# Tuning a nanobody against a sugar diacid recognition domain

The target is a sugar diacid recognition domain-containing protein from Pseudomonadota.

Target sequence: MLTLDRTLAQSIVDRAMTIIDGNVNVMDHSGVIIASGEPARIGQLHEGALLVLSRQGRVEIDAALAQQLDAVRPGVNLPLIAEGRIVGCVGLTGDPQRIGQQPELVRMAAEVMLEQAGLLRLLARDAR

Starting nanobody, numbered sequentially along the chain: QVQLQESGGGLVQAGGSLRLSCAASGNTSGIKASGWYRQAPGKERELVAGIFSSGYPFYADSVKGRFTISRDNAKNTVYLQMNSLKPEDTAVYYCAVYKRVSPYTPVVPEYWGQGTQVTVSS

Modelled complex:
Amino acid sequence: MLTLDRTLAQSIVDRAMTIIDGNVNVMDHSGVIIASGEPARIGQLHEGALLVLSRQGRVEIDAALAQQLDAVRPGVNLPLIAEGRIVGCVGLTGDPQRIGQQPELVRMAAEVMLEQAGLLRLLARDAR
Amino acid sequence: QVQLQESGGGLVQAGGSLRLSCAASGNTSGIKASGWYRQAPGKERELVAGIFSSGYPFYADSVKGRFTISRDNAKNTVYLQMNSLKPEDTAVYYCAVYKRVSPYTPVVPEYWGQGTQVTVSS
Repeated sequence: MLTLDRTLAQSIVDRAMTIIDGNVNVMDHSGVIIASGEPARIGQLHEGALLVLSRQGRVEIDAALAQQLDAVRPGVNLPLIAEGRIVGCVGLTGDPQRIGQQPELVRMAAEVMLEQAGLLRLLARDAR
Repeated sequence: QVQLQESGGGLVQAGGSLRLSCAASGNTSGIKASGWYRQAPGKERELVAGIFSSGYPFYADSVKGRFTISRDNAKNTVYLQMNSLKPEDTAVYYCAVYKRVSPYTPVVPEYWGQGTQVTVSS
């Protein structure tokens, strides 16, 4: 079973931030930040992630919504899907009207990294 | 530790209503969000509705417009009003909270109640 561990999550964040100018957070299936470009955020609940998990889809947080949430900046949050199920969320900070397709590209890259980790796990089991 | 006690489940006809309650006791400081999950037989547990400490509510699309979450802070109790119930809503409903134990630890998202059965007949 493929899971989103802290090491993989931080690799996703680090790689995404080489391409984009905003902060990236990765949250586990409970909405808790497990990796971030801002280490102080790790361990906090991301309220936008709970919105993603409840509607099972993209959530845009504009300035008005950010004011109604605790410690959340404007941005876009997306589910991370592996093996047909949501294993976590990825979030990008920035004005949702201006960051274009960056959130979807980051999600795609993260899902490729998840798939790669899963294949390596299967190969390790078969190599014995 | 936080203890959660659900109540209000039962058998109801389709189109009917139920109100679930989740009373929290123990060390309830630091709760960041409270919510309801459900699990139908043979299915994974899914998030149904929640309410952040600010009072902002959120809902799964499948229940939006039919379910309303609310909170009574004086009683440390969260309510889920379920209207226009459908047979598809049949499940065990669990209350859960997200809590920070101290300012230096991660939020702990997995304080759970025992569950209350909701059964909606055709």

All structures and changes in binding described here come from computation, not experiment.

## Round 1: F58P and R100S

The binder's F58, in CDR2, rests against the target's helical residues L50, L51 and S54, while R100 in CDR3 only grazes target G43 and Q44. What happens with proline and serine in their places?

Prediction: The pair is predicted to weaken binding greatly, so the starting design remains the template for further substitutions. The variant cannot be placed reliably on the target. Losing an aromatic cover for two leucines could be costly, though either substitution may be responsible.

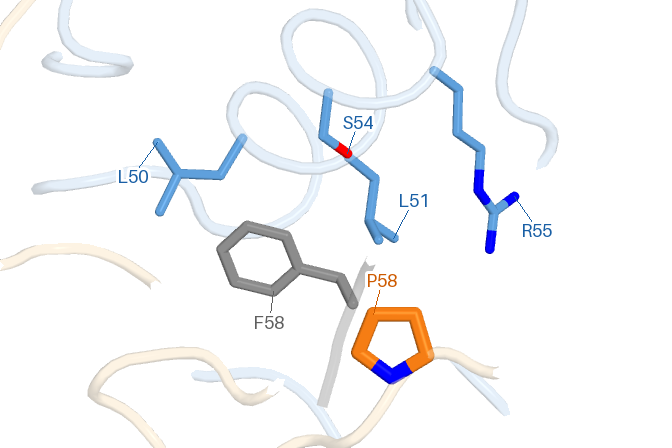
F58P beside target L50, L51, S54 and R55, with the old side chain gray, the new one orange and the target's residues blue. Here and below, any dashes link polar atoms that lie close in one sampled model; only those that persist from model to model count as bonds in the text.

## Round 2: F52H and P109M

F52 in the binder's CDR2 lies against target E47, L50, L51 and L69, and P109 in CDR3 touches target S30. How do histidine and methionine compare?

Prediction: Predicted affinity is far lower, and both are discarded. No dependable arrangement of the complex emerges. A polar histidine probably suits the leucine cluster poorly, but its effect cannot be separated from the methionine's.

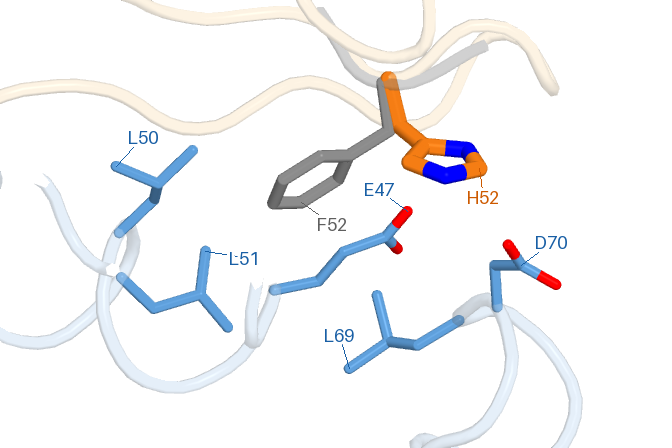
F52H, laid onto the earlier design's pose, near target E47, L50, L51 and L69.

## Round 3: R100Y and E110D

In the binder's CDR3, R100 brushes target G43 and Q44, and E110 has no lasting target contact. What do an aromatic ring and a shorter acid do here?

Prediction: They are predicted to destabilize the complex, and the template stands. The variant's position is uncertain, and the sparse original contacts do not explain the loss.

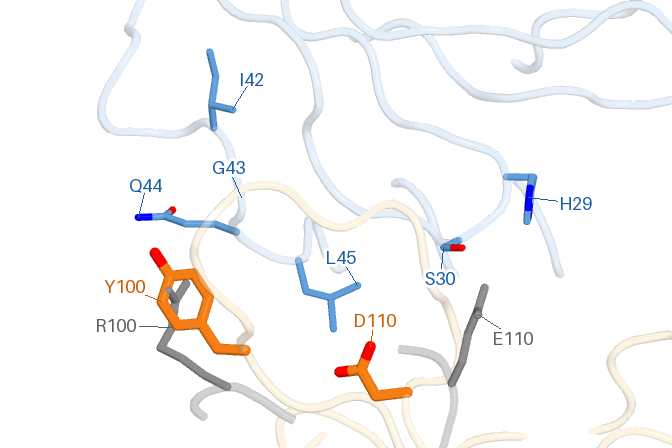
R100Y and E110D near target S30, G43, Q44 and L45.

## Round 4: R100L and E110Y

The same two peripheral binder residues now become leucine and tyrosine. How does the loop respond to losing both charges?

Prediction: Predicted affinity decreases, so neither is kept. Again the binding geometry is unresolved. Every variant lacking R100 has fared worse, hinting that it may support the loop, although it never changes alone.

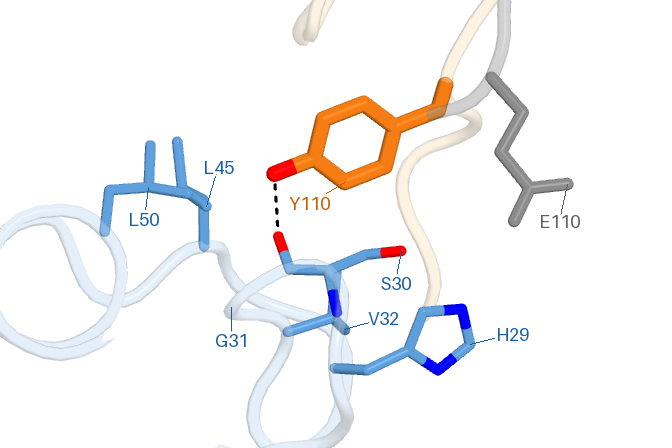
E110Y near target S30, V32, L45 and L50.

## Round 5: P106S and V107Q

The binder's CDR3 runs alongside a target loop. P106 touches target G43, while V107 forms a backbone-to-backbone hydrogen bond with G43 and leans on target L45. What follows when both become polar?

Prediction: Predicted affinity increases sharply, and this variant becomes the template. S106 hydrogen-bonds to the backbones of target I42 and Q44 and rests against Q44. Q107 only skims G43, whose backbone bond passes to the binder's V108.

In the framework, binder E46 gains a hydrogen bond to target Q56, and binder L47 reaches target L50. Binder S54 loses its bond to the target's Q68 backbone, and P109 leaves target S30. CDR3 seems to have shifted into a better alignment, for which neither substitution can take sole credit.

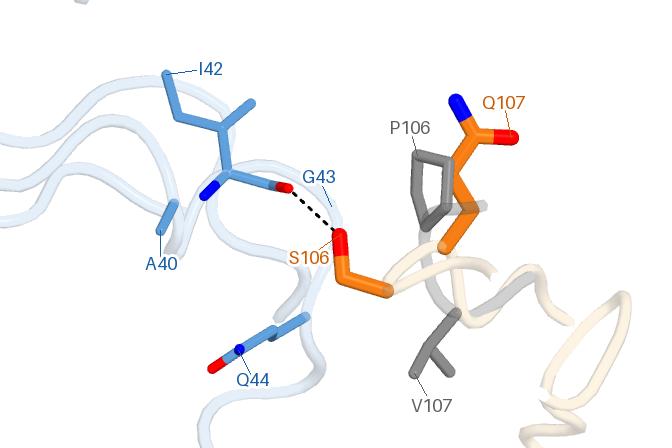
P106S and V107Q beside target I42, G43 and Q44, with the old binder laid onto the new pose.

## Round 6: F52G and Y56G

The binder's F52 covers target E47, L50, L51 and L69, and its CDR2 neighbor Y56 meets target L65, Q68 and L69. What is the effect of removing both side chains?

Prediction: The complex is predicted to be strongly destabilized, and the template is retained. The variant has no reliable placement. Two glycines probably leave the leucines uncovered and loosen CDR2.

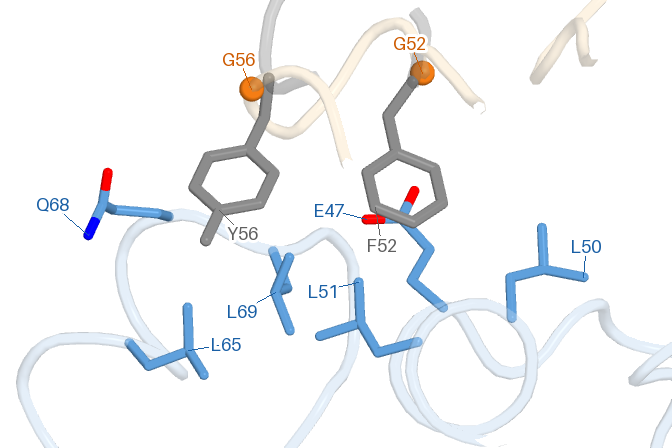
F52G and Y56G, laid onto the earlier design's pose, near target L50, L51, L65 and L69.

## Round 7: E110Q

In the current template, the binder's E110 hydrogen-bonds to target S30. How does a neutral amide of similar size fare?

Prediction: E110Q is predicted to strengthen binding and joins the template. Q110 makes only glancing contact with S30, so the contacts do not account for the gain. Shedding the charge while keeping the shape may help; the earlier aspartate and tyrosine, both paired with R100 substitutions, offer no clean comparison.

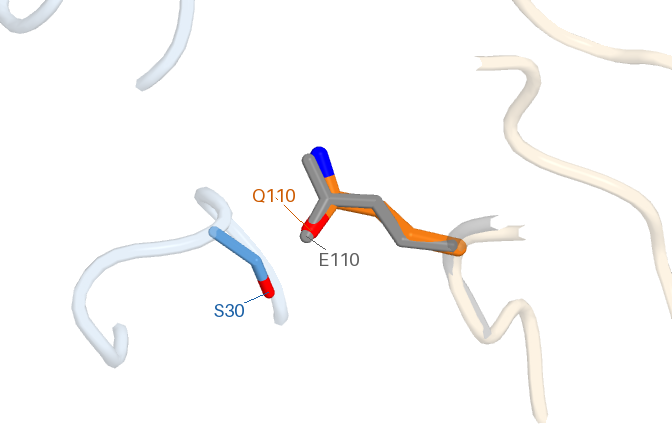
E110Q beside target S30.

## Round 8: S106P

The binder's S106 hydrogen-bonds to the backbone of target I42. Does restoring the original proline make a difference?

Prediction: Predicted affinity is essentially unchanged, and the template keeps serine. P106 gives up the hydrogen bond and nestles against target Q44. This suggests that the gain in round 5 owes more to V107Q than to serine.

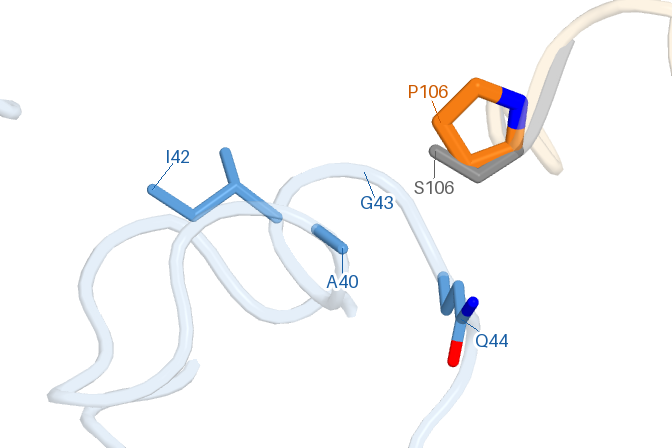
S106P beside target I42, G43 and Q44.

## Round 9: S106P and P109G

S106P again replaces the binder's link to target I42, now alongside a substitution at P109, which has no persistent target contact. What comes of moving a proline within CDR3?

Prediction: Predicted affinity is higher, and both enter the template. P106 lies against target Q44, while G109 makes no stable contact. Since S106P alone is neutral, P109G probably supplies the gain in this setting, perhaps by letting the backbone relax.

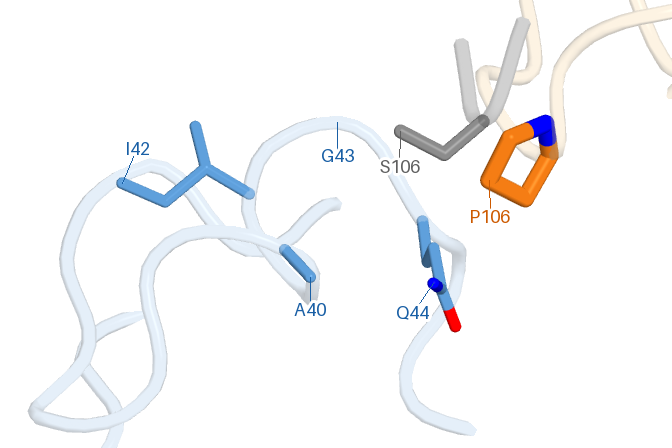
S106P near target A40, I42, G43 and Q44.

## Round 10: Y56F and Q107E

The binder's Y56 now contacts target L65 and Q68. Its Q107 hydrogen-bonds to the target's I42 backbone and touches G43. What if the first loses its hydroxyl and the second becomes acidic?

Prediction: Binding is predicted to stay about the same, so neither is adopted. F56 additionally reaches target L69, and binder D61 forms a salt bridge with target R55. E107 still touches G43 but loses the I42 bond, as expected of a side chain that cannot donate hydrogen. Gains and losses may cancel.

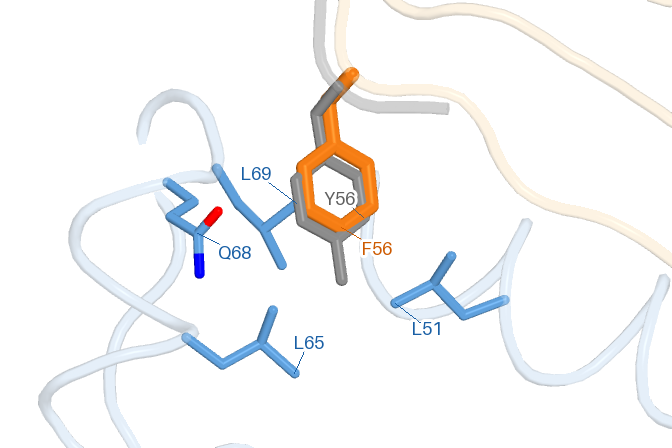
Y56F among target L51, L65, Q68 and L69.

## Round 11: V101K

V101 in the binder's CDR3 has no regular partner on the target. What does a long, positive side chain do there?

Prediction: Predicted affinity hardly moves, and valine stays. K101 finds no partner either, which may explain the tolerance. The hydrogen bond from binder E46 to target Q56 disappears without evident cost.

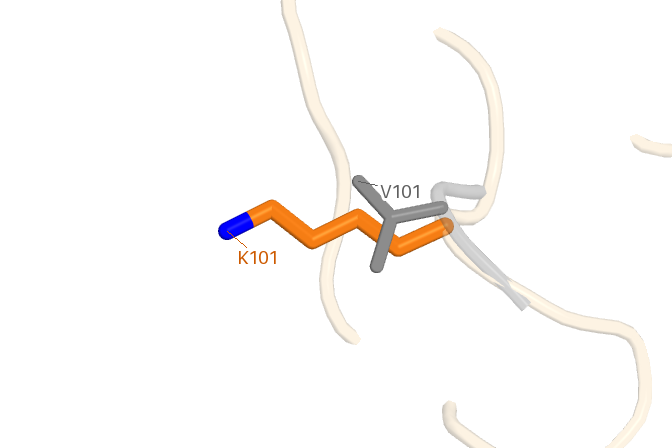
V101K, with no target residue close enough to be drawn.

## Round 12: Y59H

The binder's Y59, in CDR2, lightly brushes target S54. How does a smaller, more polar ring compare?

Prediction: The complex is predicted to be about as stable, and the template is unaltered. H59 is just as marginal, apparently too peripheral to matter. A new contact between binder E44 and target R85 brings no clear benefit.

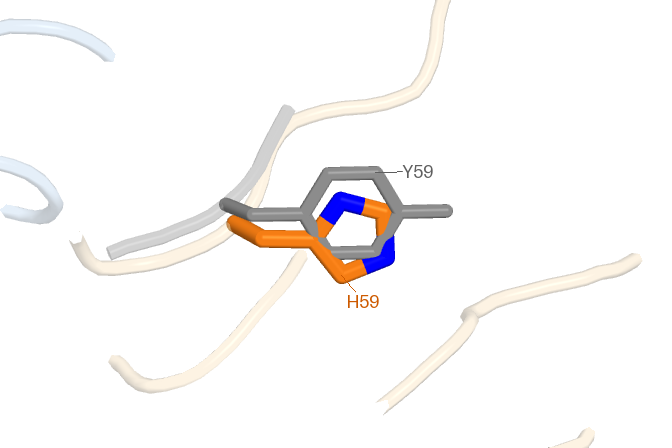
Y59H, with no target residue near enough to show.

## Round 13: F52I and Y56F

The binder's F52 spans target E47, L50, L51 and L69, while Y56 sits against target L65 and Q68. What happens with isoleucine and phenylalanine, both hydrophobic?

Prediction: The pair is predicted to weaken binding and is dropped. I52 retains only E47, although F56 extends to L51 and L69. Binder S53 and S54 gain hydrogen bonds to target D70 and the Q68 backbone, respectively, and binder Y98 reaches target V32. Binder K32 loses its salt bridge to target D70, and binder E46 its bond to target Q56.

Because Y56F is tolerated in round 10, F52I is the likelier cause. A branched side chain apparently cannot cover the leucines as a broad ring does.

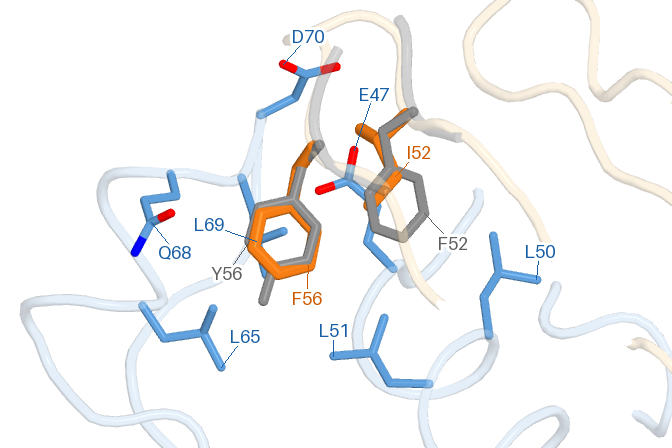
F52I and Y56F near target E47, L50, L51, L65 and L69.

## Round 14: Y56F and Y59R

Binder Y56, against target L65 and Q68, becomes phenylalanine, and Y59, at the fringe of target S54, becomes arginine. Does this combination alter binding?

Prediction: Predicted affinity is comparable, so both tyrosines remain. F56 adds target L69, and the salt bridge from binder D61 to target R55 reappears. R59 hardly meets S54, consistent with a permissive edge position.

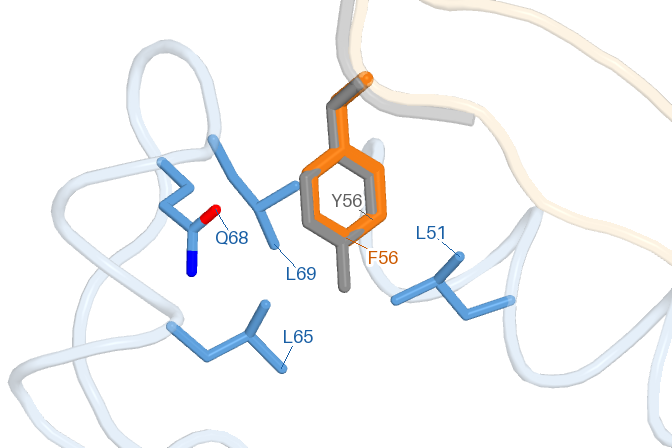
Y56F beside target L51, L65, Q68 and L69.

## Round 15: Y56F and Q107A

Y56F again changes the binder's ring at target L65 and Q68, while Q107A shortens the residue that bonds to target I42 and touches G43. How does this pairing fare?

Prediction: No real change in affinity is predicted, and the template holds. F56 reaches target L69, and binder D61 pairs with target R55. A107 keeps the G43 contact without the I42 bond. With glutamate and alanine both tolerated alongside F56, losing valine may have mattered more in round 5 than gaining glutamine.

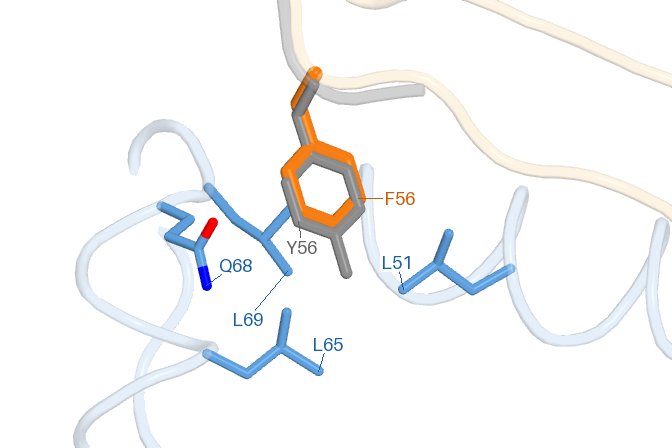
Y56F with target L51, L65, Q68 and L69 around it.

## The resulting design

The best design comes from round 9 and differs from the start by V107Q, P109G and E110Q. Its predicted affinity is far higher, and its interface is modelled with confidence.

Final sequence: QVQLQESGGGLVQAGGSLRLSCAASGNTSGIKASGWYRQAPGKERELVAGIFSSGYPFYADSVKGRFTISRDNAKNTVYLQMNSLKPEDTAVYYCAVYKRVSPYTPQVGQYWGQGTQVTVSS

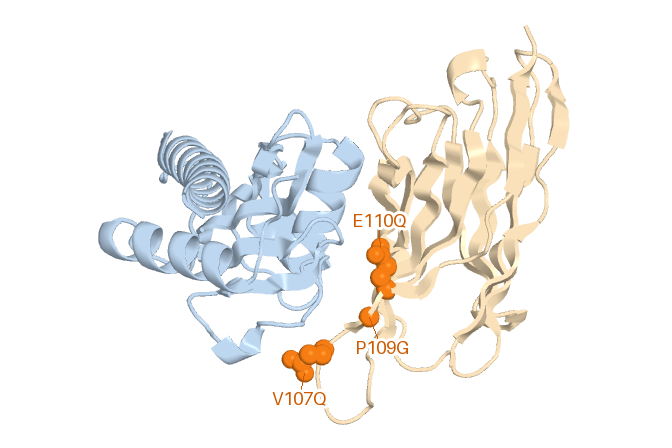
The whole final complex, with the target pale blue, the binder pale orange and the side chains that differ from the start as orange spheres.

## What this target wants

The predictions favor aromatic cover for the target's leucines. Binder F52 meets L50, L51 and L69, F58 meets L50 and L51, and tyrosine or phenylalanine at 56 meets L65. Binder L47 and Y98 also contact target L50, with Y98 hydrogen-bonding to the target's S30 backbone. Polar links join binder K32 to target D70 and binder E46 to target Q56, though the latter seems dispensable.

In CDR3, they favor a loop that lets V108 pair with the target's G43 backbone and rest on L45. That goes with serine or proline at 106, glutamine at 107 (where glutamate and alanine appear tolerable), flexible glycine at 109 and neutral glutamine at 110. Binder positions 59 and 101 accept the replacements tried.

The predictions argue against stripping the CDR2 rings or replacing F52 or R100, although all of that evidence comes from paired substitutions. Extra contacts alone do not reliably raise predicted affinity.